Student: The target is a PAS domain-containing protein from Actinomycetota: MTSPAGEAKSLPLILARELASNLATPMFLIDAGGTLVFFNEAAELLIGRTFAELGEIPALEFGAVLELTERDGSPVRRRDTAAGIAFFQRRPAHRTLMATGYDGVRRLVDTTAYPLFGAADEMHGVVAVFWERAPEGGG

The starting design is a 63-residue minibinder: PSEEEDREFRRVLREMKRLAGDPEVLVIYQIHKKYMPYRENPTIAKDLRALMRQYRKYMREKQ

This is the structural model for those sequences.
């Protein structure tokens, strides 16, 4: 049951990975140490790489690789991204940012991120859900 | 989603909250809860249905 050396994978993150792998909404998971530890197949379509290709990397590096900016192109700090707010402030957050996938396509992306808690109110990581924003109608 | 389906999304969320002492239910609950504000998005609604199916399957198999 317990991993060697007393370190165990977070049960909430293990369960969240299993759930995310079966969902159609692009999702990524960050552990309590700030490492990107999974993104699902739907996310691969927007990112342009599989998780198997990219692997675990610091969440800061993930945001940098996707060239995240505000809608107007100005820089965004990592703690001001949805995942950054969720991670550092331990609260849900929603941001709309520009991202560039590995396919070179730049998209306007909504992200909602939130801490994942275990039974003891300990934060085990961050779950982020994201999608390309549909163009607004000329209504 | 229809008004009927929206009521079902909310009813199941309340049930998950009551049963969140179970670690698997707790994780499903947290994700379902956070999807709810975005349920007008068809992909999010599809995933809410998937989360309810997985929850119900888990609860049946648990017995």
């Amino acid at each position: 049951m317990t991993s060697p050396a007393g370190e165990a994978k977070s049960l909430p993150l293990i369960l969240a990975r299993e759930l995310a792998s079966n969902l159609a909404t692009p999702m990524f998971l960050i552990d309590a140490g700030g490492t990107l530890v999974f993104f699902n197949e739907a996310a691969e379509l927007l990112i342009g790489r599989t998780f198997a290709e990219l692997g675990e990397i610091p969440a800061l590096e993930f945001g940098a690789v996707l060239e995240l900016t505000e809608r107007d192109g100005s820089p965004v700090r990592r703690r001001d991204t949805a995942a950054g707010i969720a991670f550092f402030q331990r609260r849900p957050a929603h941001r709309t940012l520009m991202a560039t996938g590995y396919d070179g396509v730049r998209r306007l992306v909504d992200t909602t991120a939130y801490p994942l808690f275990g039974a003891a109110d300990e934060m085990h990581g961050v779950v982020a859900v994201f999608w390309e924003r549909a163009p607004e109608g000329g209504g | 989603p229809s008004e009927e389906e929206d009521r079902e999304f909310r009813r199941v969320l309340r049930e998950m909250k009551r049963l969140a002492g179970d670690p698997e239910v707790l994780v499903i609950y947290q994700i379902h809860k956070k999807y709810m504000p975005y349920r007008e998005n068809p992909t999010i609604a599809k995933d809410l249905r998937a989360l309810m199916r997985q929850y119900r399957k888990y609860m049946r198999e648990k017995q």

How does it sit on the target?

Tutor: Its second helix lays Val27, Ile28 and Ile31 against a target helix bearing Leu15, Ala16 and Leu19, while Gln30, Lys34 and Tyr35 reach the target's strands. Binder Tyr38 follows in a loop, and the third helix meets the target loop running from Leu23 to Thr25. All the structures and effects we discuss come from computation, not experiment.

Student: Binder Asp47, in the third helix, touches target Leu23 and Ala24, and hydrogen-bonds to the backbone of Ala24 and Thr25 and to the Thr25 side chain. Could Asp47Phe give a tighter hold?

Tutor: No, a far looser hold is predicted, with no reliable pose. A phenyl ring cannot make those hydrogen bonds, which probably anchor this helix.

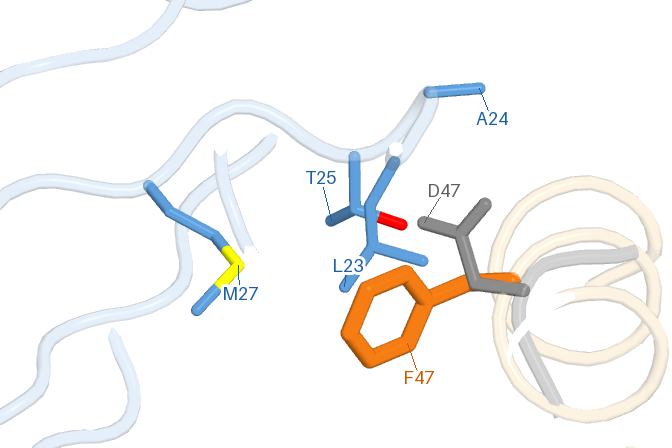
Asp47Phe overlaid on the parent's pose, with the old side chain gray, the new one orange, and target Leu23, Ala24, Thr25 and Met27 blue. Dashes in these pictures mark polar contacts in a single prediction; only those that persist from model to model count as bonds in the text.

Student: Binder Ile31 rests on target Ala16 and Leu19. After Ile31Phe, how well does the design bind?

Tutor: Probably far better than before, and this mutant becomes the parent, the design that further substitutions build on. Phe31 keeps both contacts and adds target Leu23, Met27 and Val127, while its backbone hydrogen-bonds to target Tyr114. The ring seems to fill a hydrophobic pocket that isoleucine leaves partly empty.

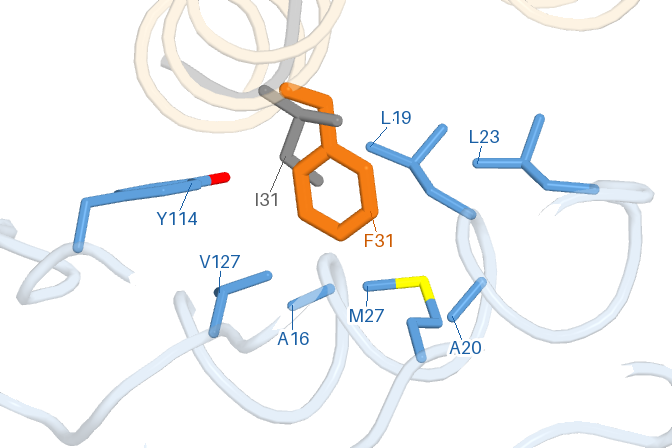
Ile31Phe among target Ala16, Leu19, Leu23, Met27, Tyr114 and Val127.

Student: Back at binder Asp47, bonded to target Ala24 and Thr25, does Asp47Trp leave binding better or worse than the parent's?

Tutor: Much worse, by prediction, and the binder cannot be placed with confidence. A bulky indole is presumably a poor replacement for a small carboxylate that accepts several hydrogen bonds.

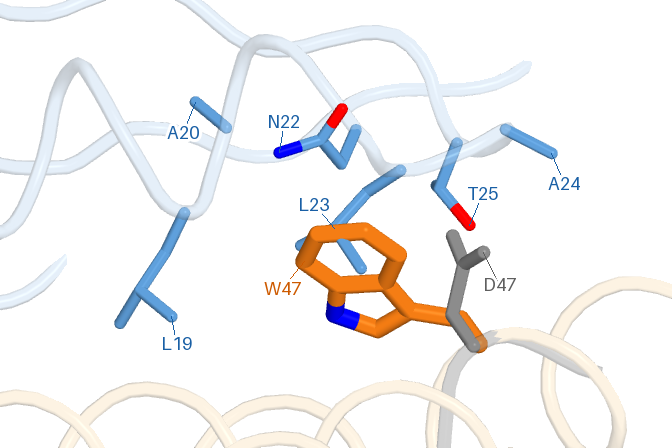
Asp47Trp overlaid on the parent's pose, near target Leu23, Ala24 and Thr25.

Student: Binder Glu24, in the second helix, touches target Leu15, and binder Thr43, in the third, touches target Ala24 and Thr25. Verdict on Glu24Asn/Thr43Val?

Tutor: Strongly detrimental in the model. Both new residues keep those contacts, but binder Tyr38 loses its packing and hydrogen bond with target His94. Neither substitution can be blamed separately.

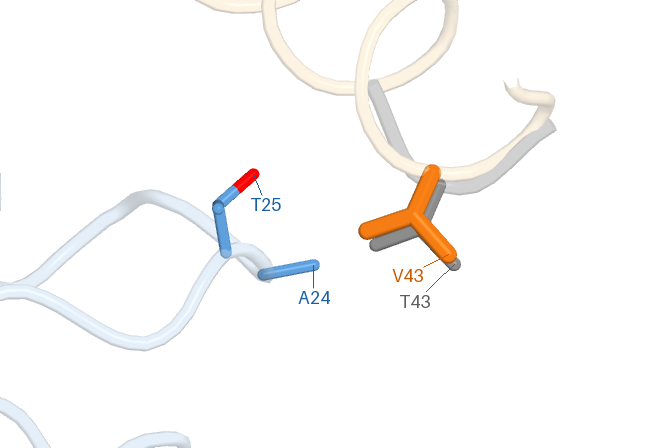
Thr43Val beside target Ala24 and Thr25.

Student: Binder Gln30 hydrogen-bonds to the backbone of target Phe117. Binder Tyr38 bonds to target His94 and lies against it, Thr112 and Trp131. Does Gln30Met/Tyr38Ser gain or lose affinity?

Tutor: It is predicted to lose a great deal, and no dependable pose emerges. Methionine lacks the amide and serine lacks the ring, so either loss could be responsible.

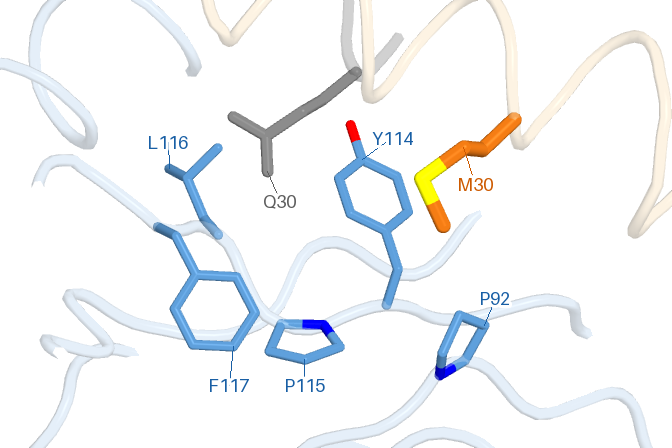
Gln30Met overlaid on the parent's pose, near target Tyr114, Pro115, Leu116 and Phe117.

Student: Could Asp47Ala, trimming the binder side chain that bonds to target Ala24 and Thr25, tighten the hold?

Tutor: No, the computed hold is far looser, without a settled pose. Since a small residue fails like the large ones, lost hydrogen bonds are a likelier explanation than crowding alone.

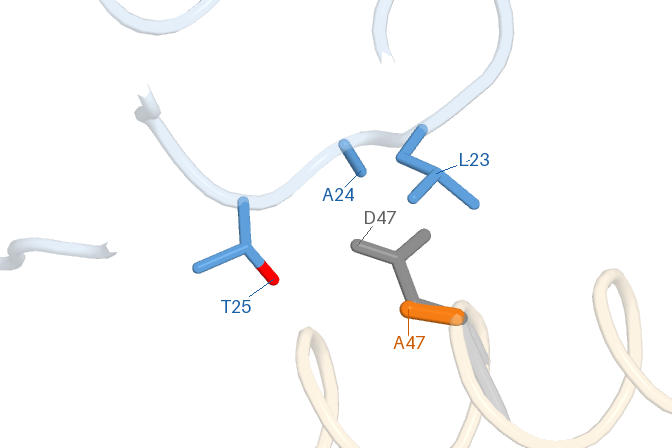
Asp47Ala overlaid on the parent's pose, beside target Leu23, Ala24 and Thr25.

Student: Binder Glu24 leans on target Leu15. How well does the design bind after Glu24Val?

Tutor: Probably less well than the parent. Valine still touches Leu15, so the contacts offer no explanation, though its branched shape generally suits a helix less well.

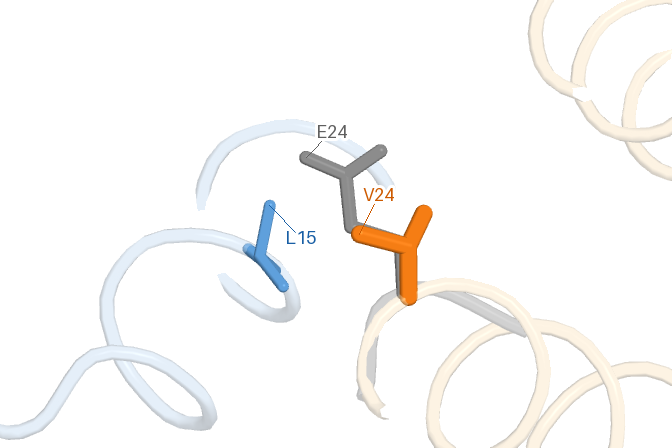
Glu24Val next to target Leu15.

Student: Tell me whether Gln30Glu, at the binder's hydrogen bond to the target Phe117 backbone, makes binding better or worse.

Tutor: Far worse, the prediction says, and the placement is uncertain. Glutamate has nearly the same shape but is charged and lacks the amide's hydrogen-bond donor. That suggests Gln30 donates to a backbone carbonyl.

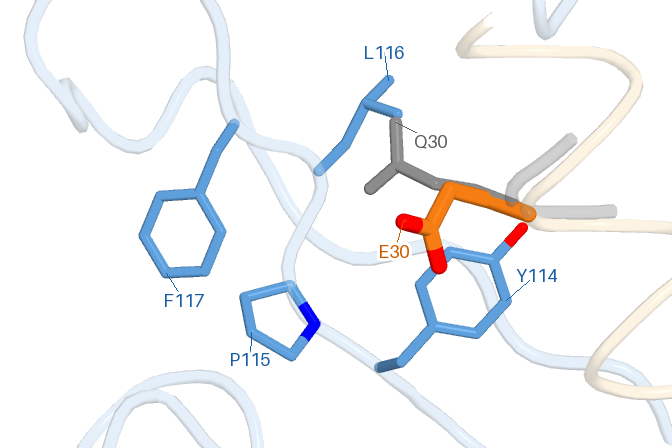
Gln30Glu with target Tyr114, Pro115, Leu116 and Phe117.

Student: Binder Ile28 sits against target Leu19. What is the verdict on Ile28Arg?

Tutor: Predicted to be severely detrimental, with no convincing pose. A long, charged side chain probably suits that nonpolar surface poorly.

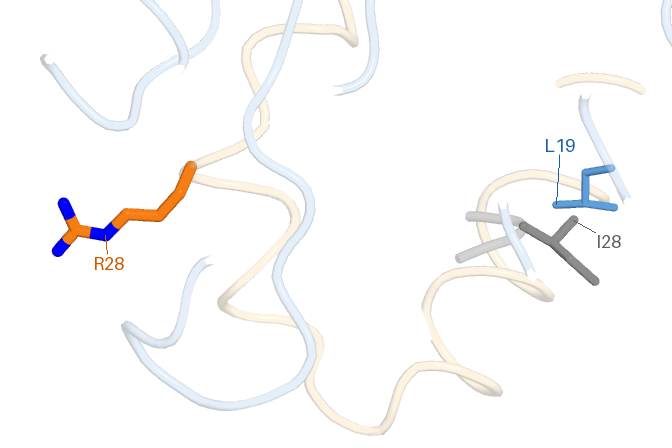
Ile28Arg overlaid on the parent's pose, beside target Leu19.

Student: Binder Gln30 bonds to target Phe117, and binder Tyr35 contacts target Thr25 and Val129. Does the Gln30Trp/Tyr35Thr mutant gain or lose affinity?

Tutor: Its expected affinity drops sharply, and it has no trustworthy pose. Losing the amide could do that, as could shrinking residue 35, but the pair does not separate them.

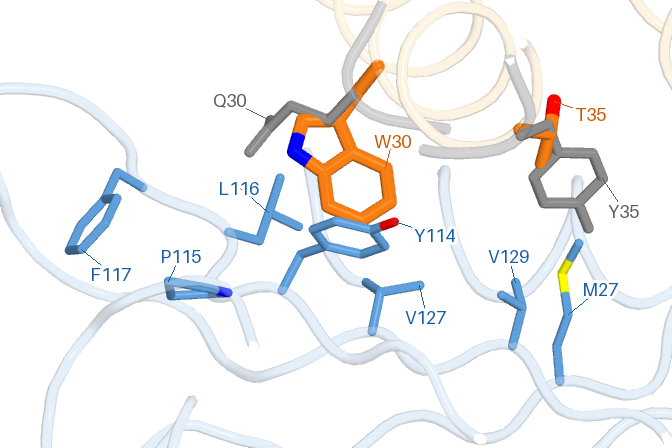
Gln30Trp/Tyr35Thr with target Met27, Tyr114, Phe117 and Val129.

Student: Glu24Asp shortens the binder residue touching target Leu15 but keeps its charge. Could that give a tighter hold?

Tutor: No, the modelled hold is much looser. Asp24 still meets Leu15, and binder Gln30 even gains contact with target Leu116, so the contacts do not account for it. Aspartate, like asparagine and valine, favors helices less than glutamate does, which may contribute.

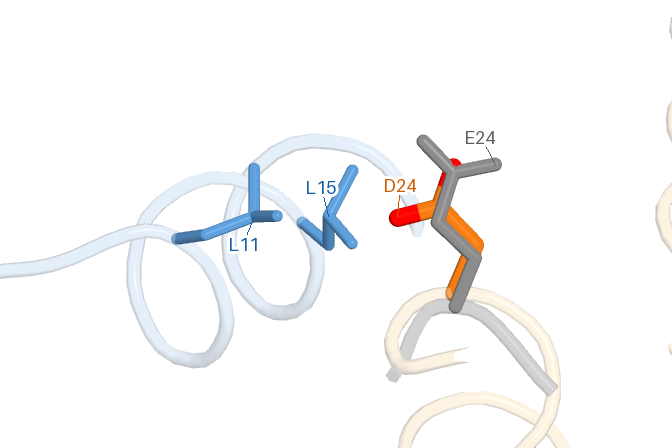
Glu24Asp near target Leu11 and Leu15.

Student: Binder Tyr38 engages target His94, Thr112 and Trp131, while binder Asp47 grips the target loop. How is binding after Tyr38Phe/Asp47Leu?

Tutor: Probably far weaker, with no clear pose. Both side chains lose their hydrogen-bonding groups, though the single Asp47 mutants suggest that removing the carboxylate could be enough.

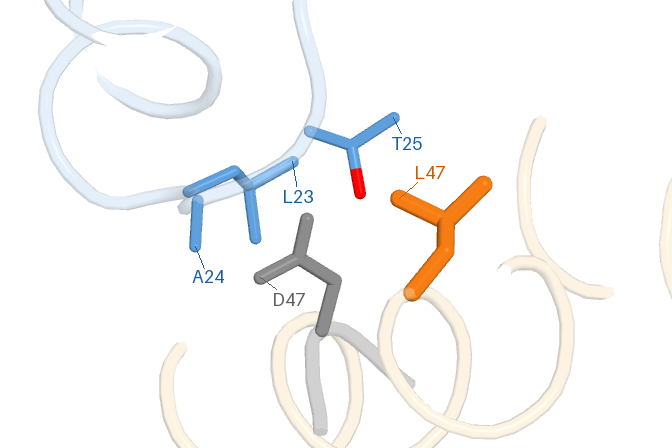
Asp47Leu beside target Leu23, Ala24 and Thr25.

Student: Binder Tyr35 lies against target Thr25 and Val129. Is binding better or worse with Tyr35Leu?

Tutor: Far better, as predicted, so Leu35 joins Phe31 in the parent. Leucine keeps the Val129 contact and gives up Thr25. A compact nonpolar side chain may fit this spot more comfortably, but the contacts alone do not explain so large a gain.

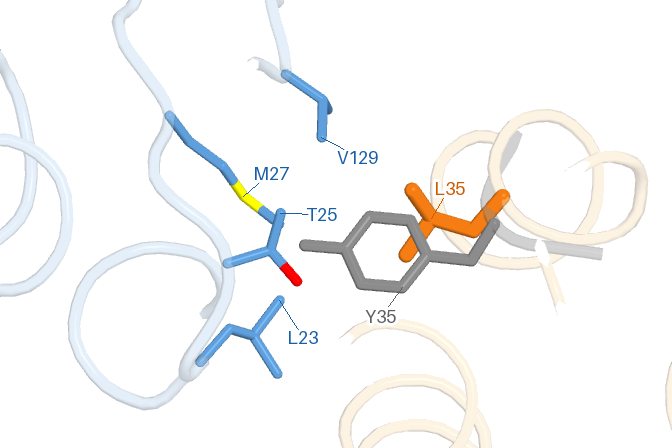
Tyr35Leu among target Leu23, Thr25, Met27 and Val129.

Student: In this parent, binder Gln30 still bonds to the target Phe117 backbone. Verdict on Gln30Ile?

Tutor: Computed to be highly detrimental. Isoleucine touches target Tyr114 and cannot make the bond. Binder Leu26 also loses target Gly118, binder Thr43 loses target Thr25, and binder Tyr38 loses a hydrogen bond that it makes to target Thr112 in the parent. The amide may therefore help position the whole binder.

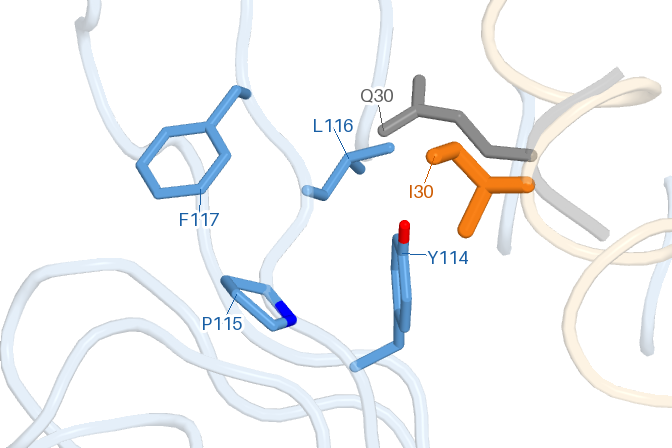
Gln30Ile with target Tyr114, Pro115, Leu116 and Phe117.

Student: Binder Asn41, in the loop, only grazes target Trp131, and binder Gln30 has its bond to target Phe117. Does Gln30Trp/Asn41Ile gain or lose affinity?

Tutor: It loses heavily in the prediction, and its pose is unresolved. That fits the other Gln30 replacements, and leaves the effect of Asn41Ile unknown.

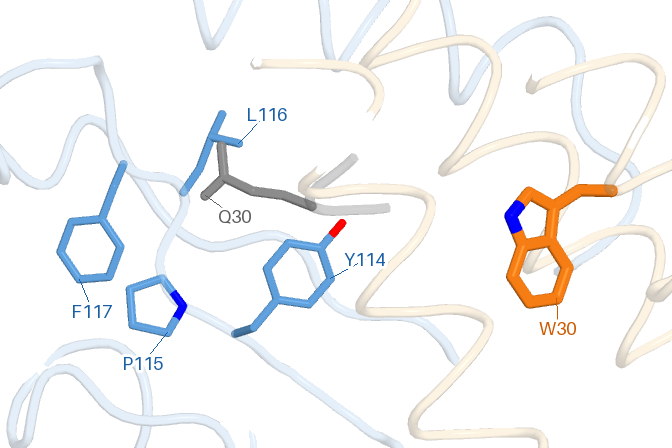
Gln30Trp overlaid on the parent's pose, near target Tyr114, Pro115, Leu116 and Phe117.

Student: In the binder's second helix, Pro23 just brushes target Leu11 and Leu15, and Lys34 rests on target Tyr114. Could Pro23Leu/Lys34Gly tighten the hold?

Tutor: Yes, a tighter hold is predicted, and both substitutions enter the parent. Binder Leu23 nestles against target Leu11, Pro12 and Leu15, while Gly34 only skims target Thr112 and Tyr114. Binder Gln30 gains target Leu116 and binder Leu35 gains target Met27, though binder Glu24 leaves target Leu15. Added hydrophobic packing is a plausible cause, but neither substitution can be credited alone.

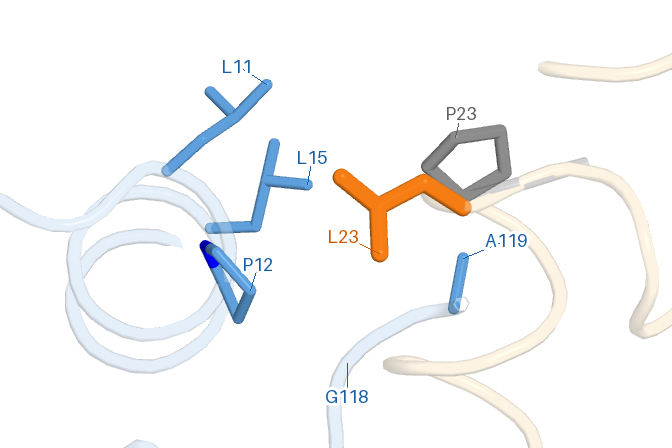
Binder Pro23Leu near target Leu11, Pro12, Leu15, Gly118 and Ala119.

Student: Binder Leu26, in the second helix, touches target Gly118, and binder Tyr38 covers target His94, Thr112 and Trp131. How well does Leu26Ile/Tyr38Phe bind?

Tutor: Probably less well, so the parent stays. Ile26 shifts to target Ala119, binder Leu23 picks up target Gly118, and Phe38 keeps the ring's contacts. These small changes do not clearly explain the loss, which might reflect the missing hydroxyl or isoleucine's branching.

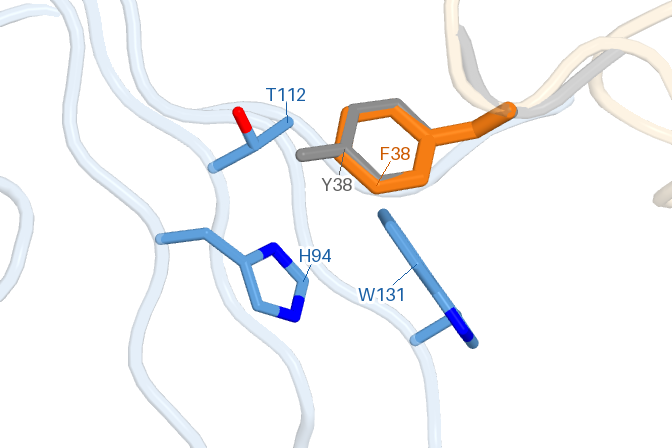
Tyr38Phe against target His94, Thr112 and Trp131.

Student: Which design comes out best overall?

Tutor: Pro23Leu/Ile31Phe/Lys34Gly/Tyr35Leu, which has a confidently modelled interface and is predicted to bind far better than the start. Its sequence is: PSEEEDREFRRVLREMKRLAGDLEVLVIYQFHKGLMPYRENPTIAKDLRALMRQYRKYMREKQ

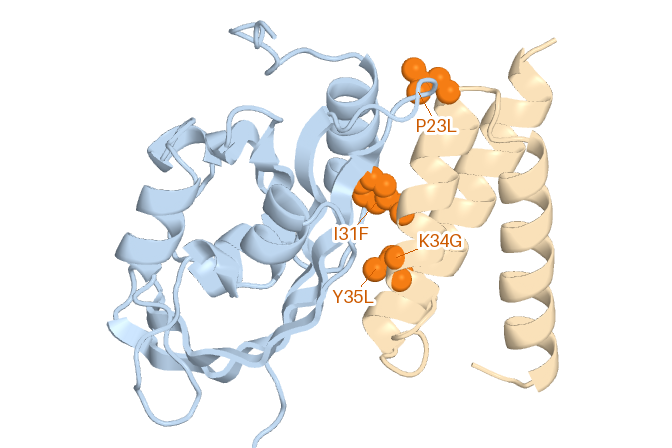
The whole final complex, with the target pale blue, the binder pale orange, and the side chains that differ from the start as orange spheres.

Student: So what does this target want from a binder?

Tutor: The predictions favor a hydrophobic face on the binder's second helix. That means an aromatic Phe31 between the target's helix and strands, a compact Leu35 on target Met27 and Val129, and a nonpolar Ile28 on target Leu19. Binder Leu23 and Gly34 are favored as a pair.

They also favor two polar anchors to the target's backbone: binder Gln30 at target Phe117, and binder Asp47 at target Ala24 and Thr25. Binder Tyr38 seems worth keeping, although it changes only alongside other substitutions, and Glu24 outperforms its replacements for less certain reasons. The things to avoid are hydrophobic replacements at either anchor, a negative charge at binder position 30, arginine at 28, and poorer helix formers at 24.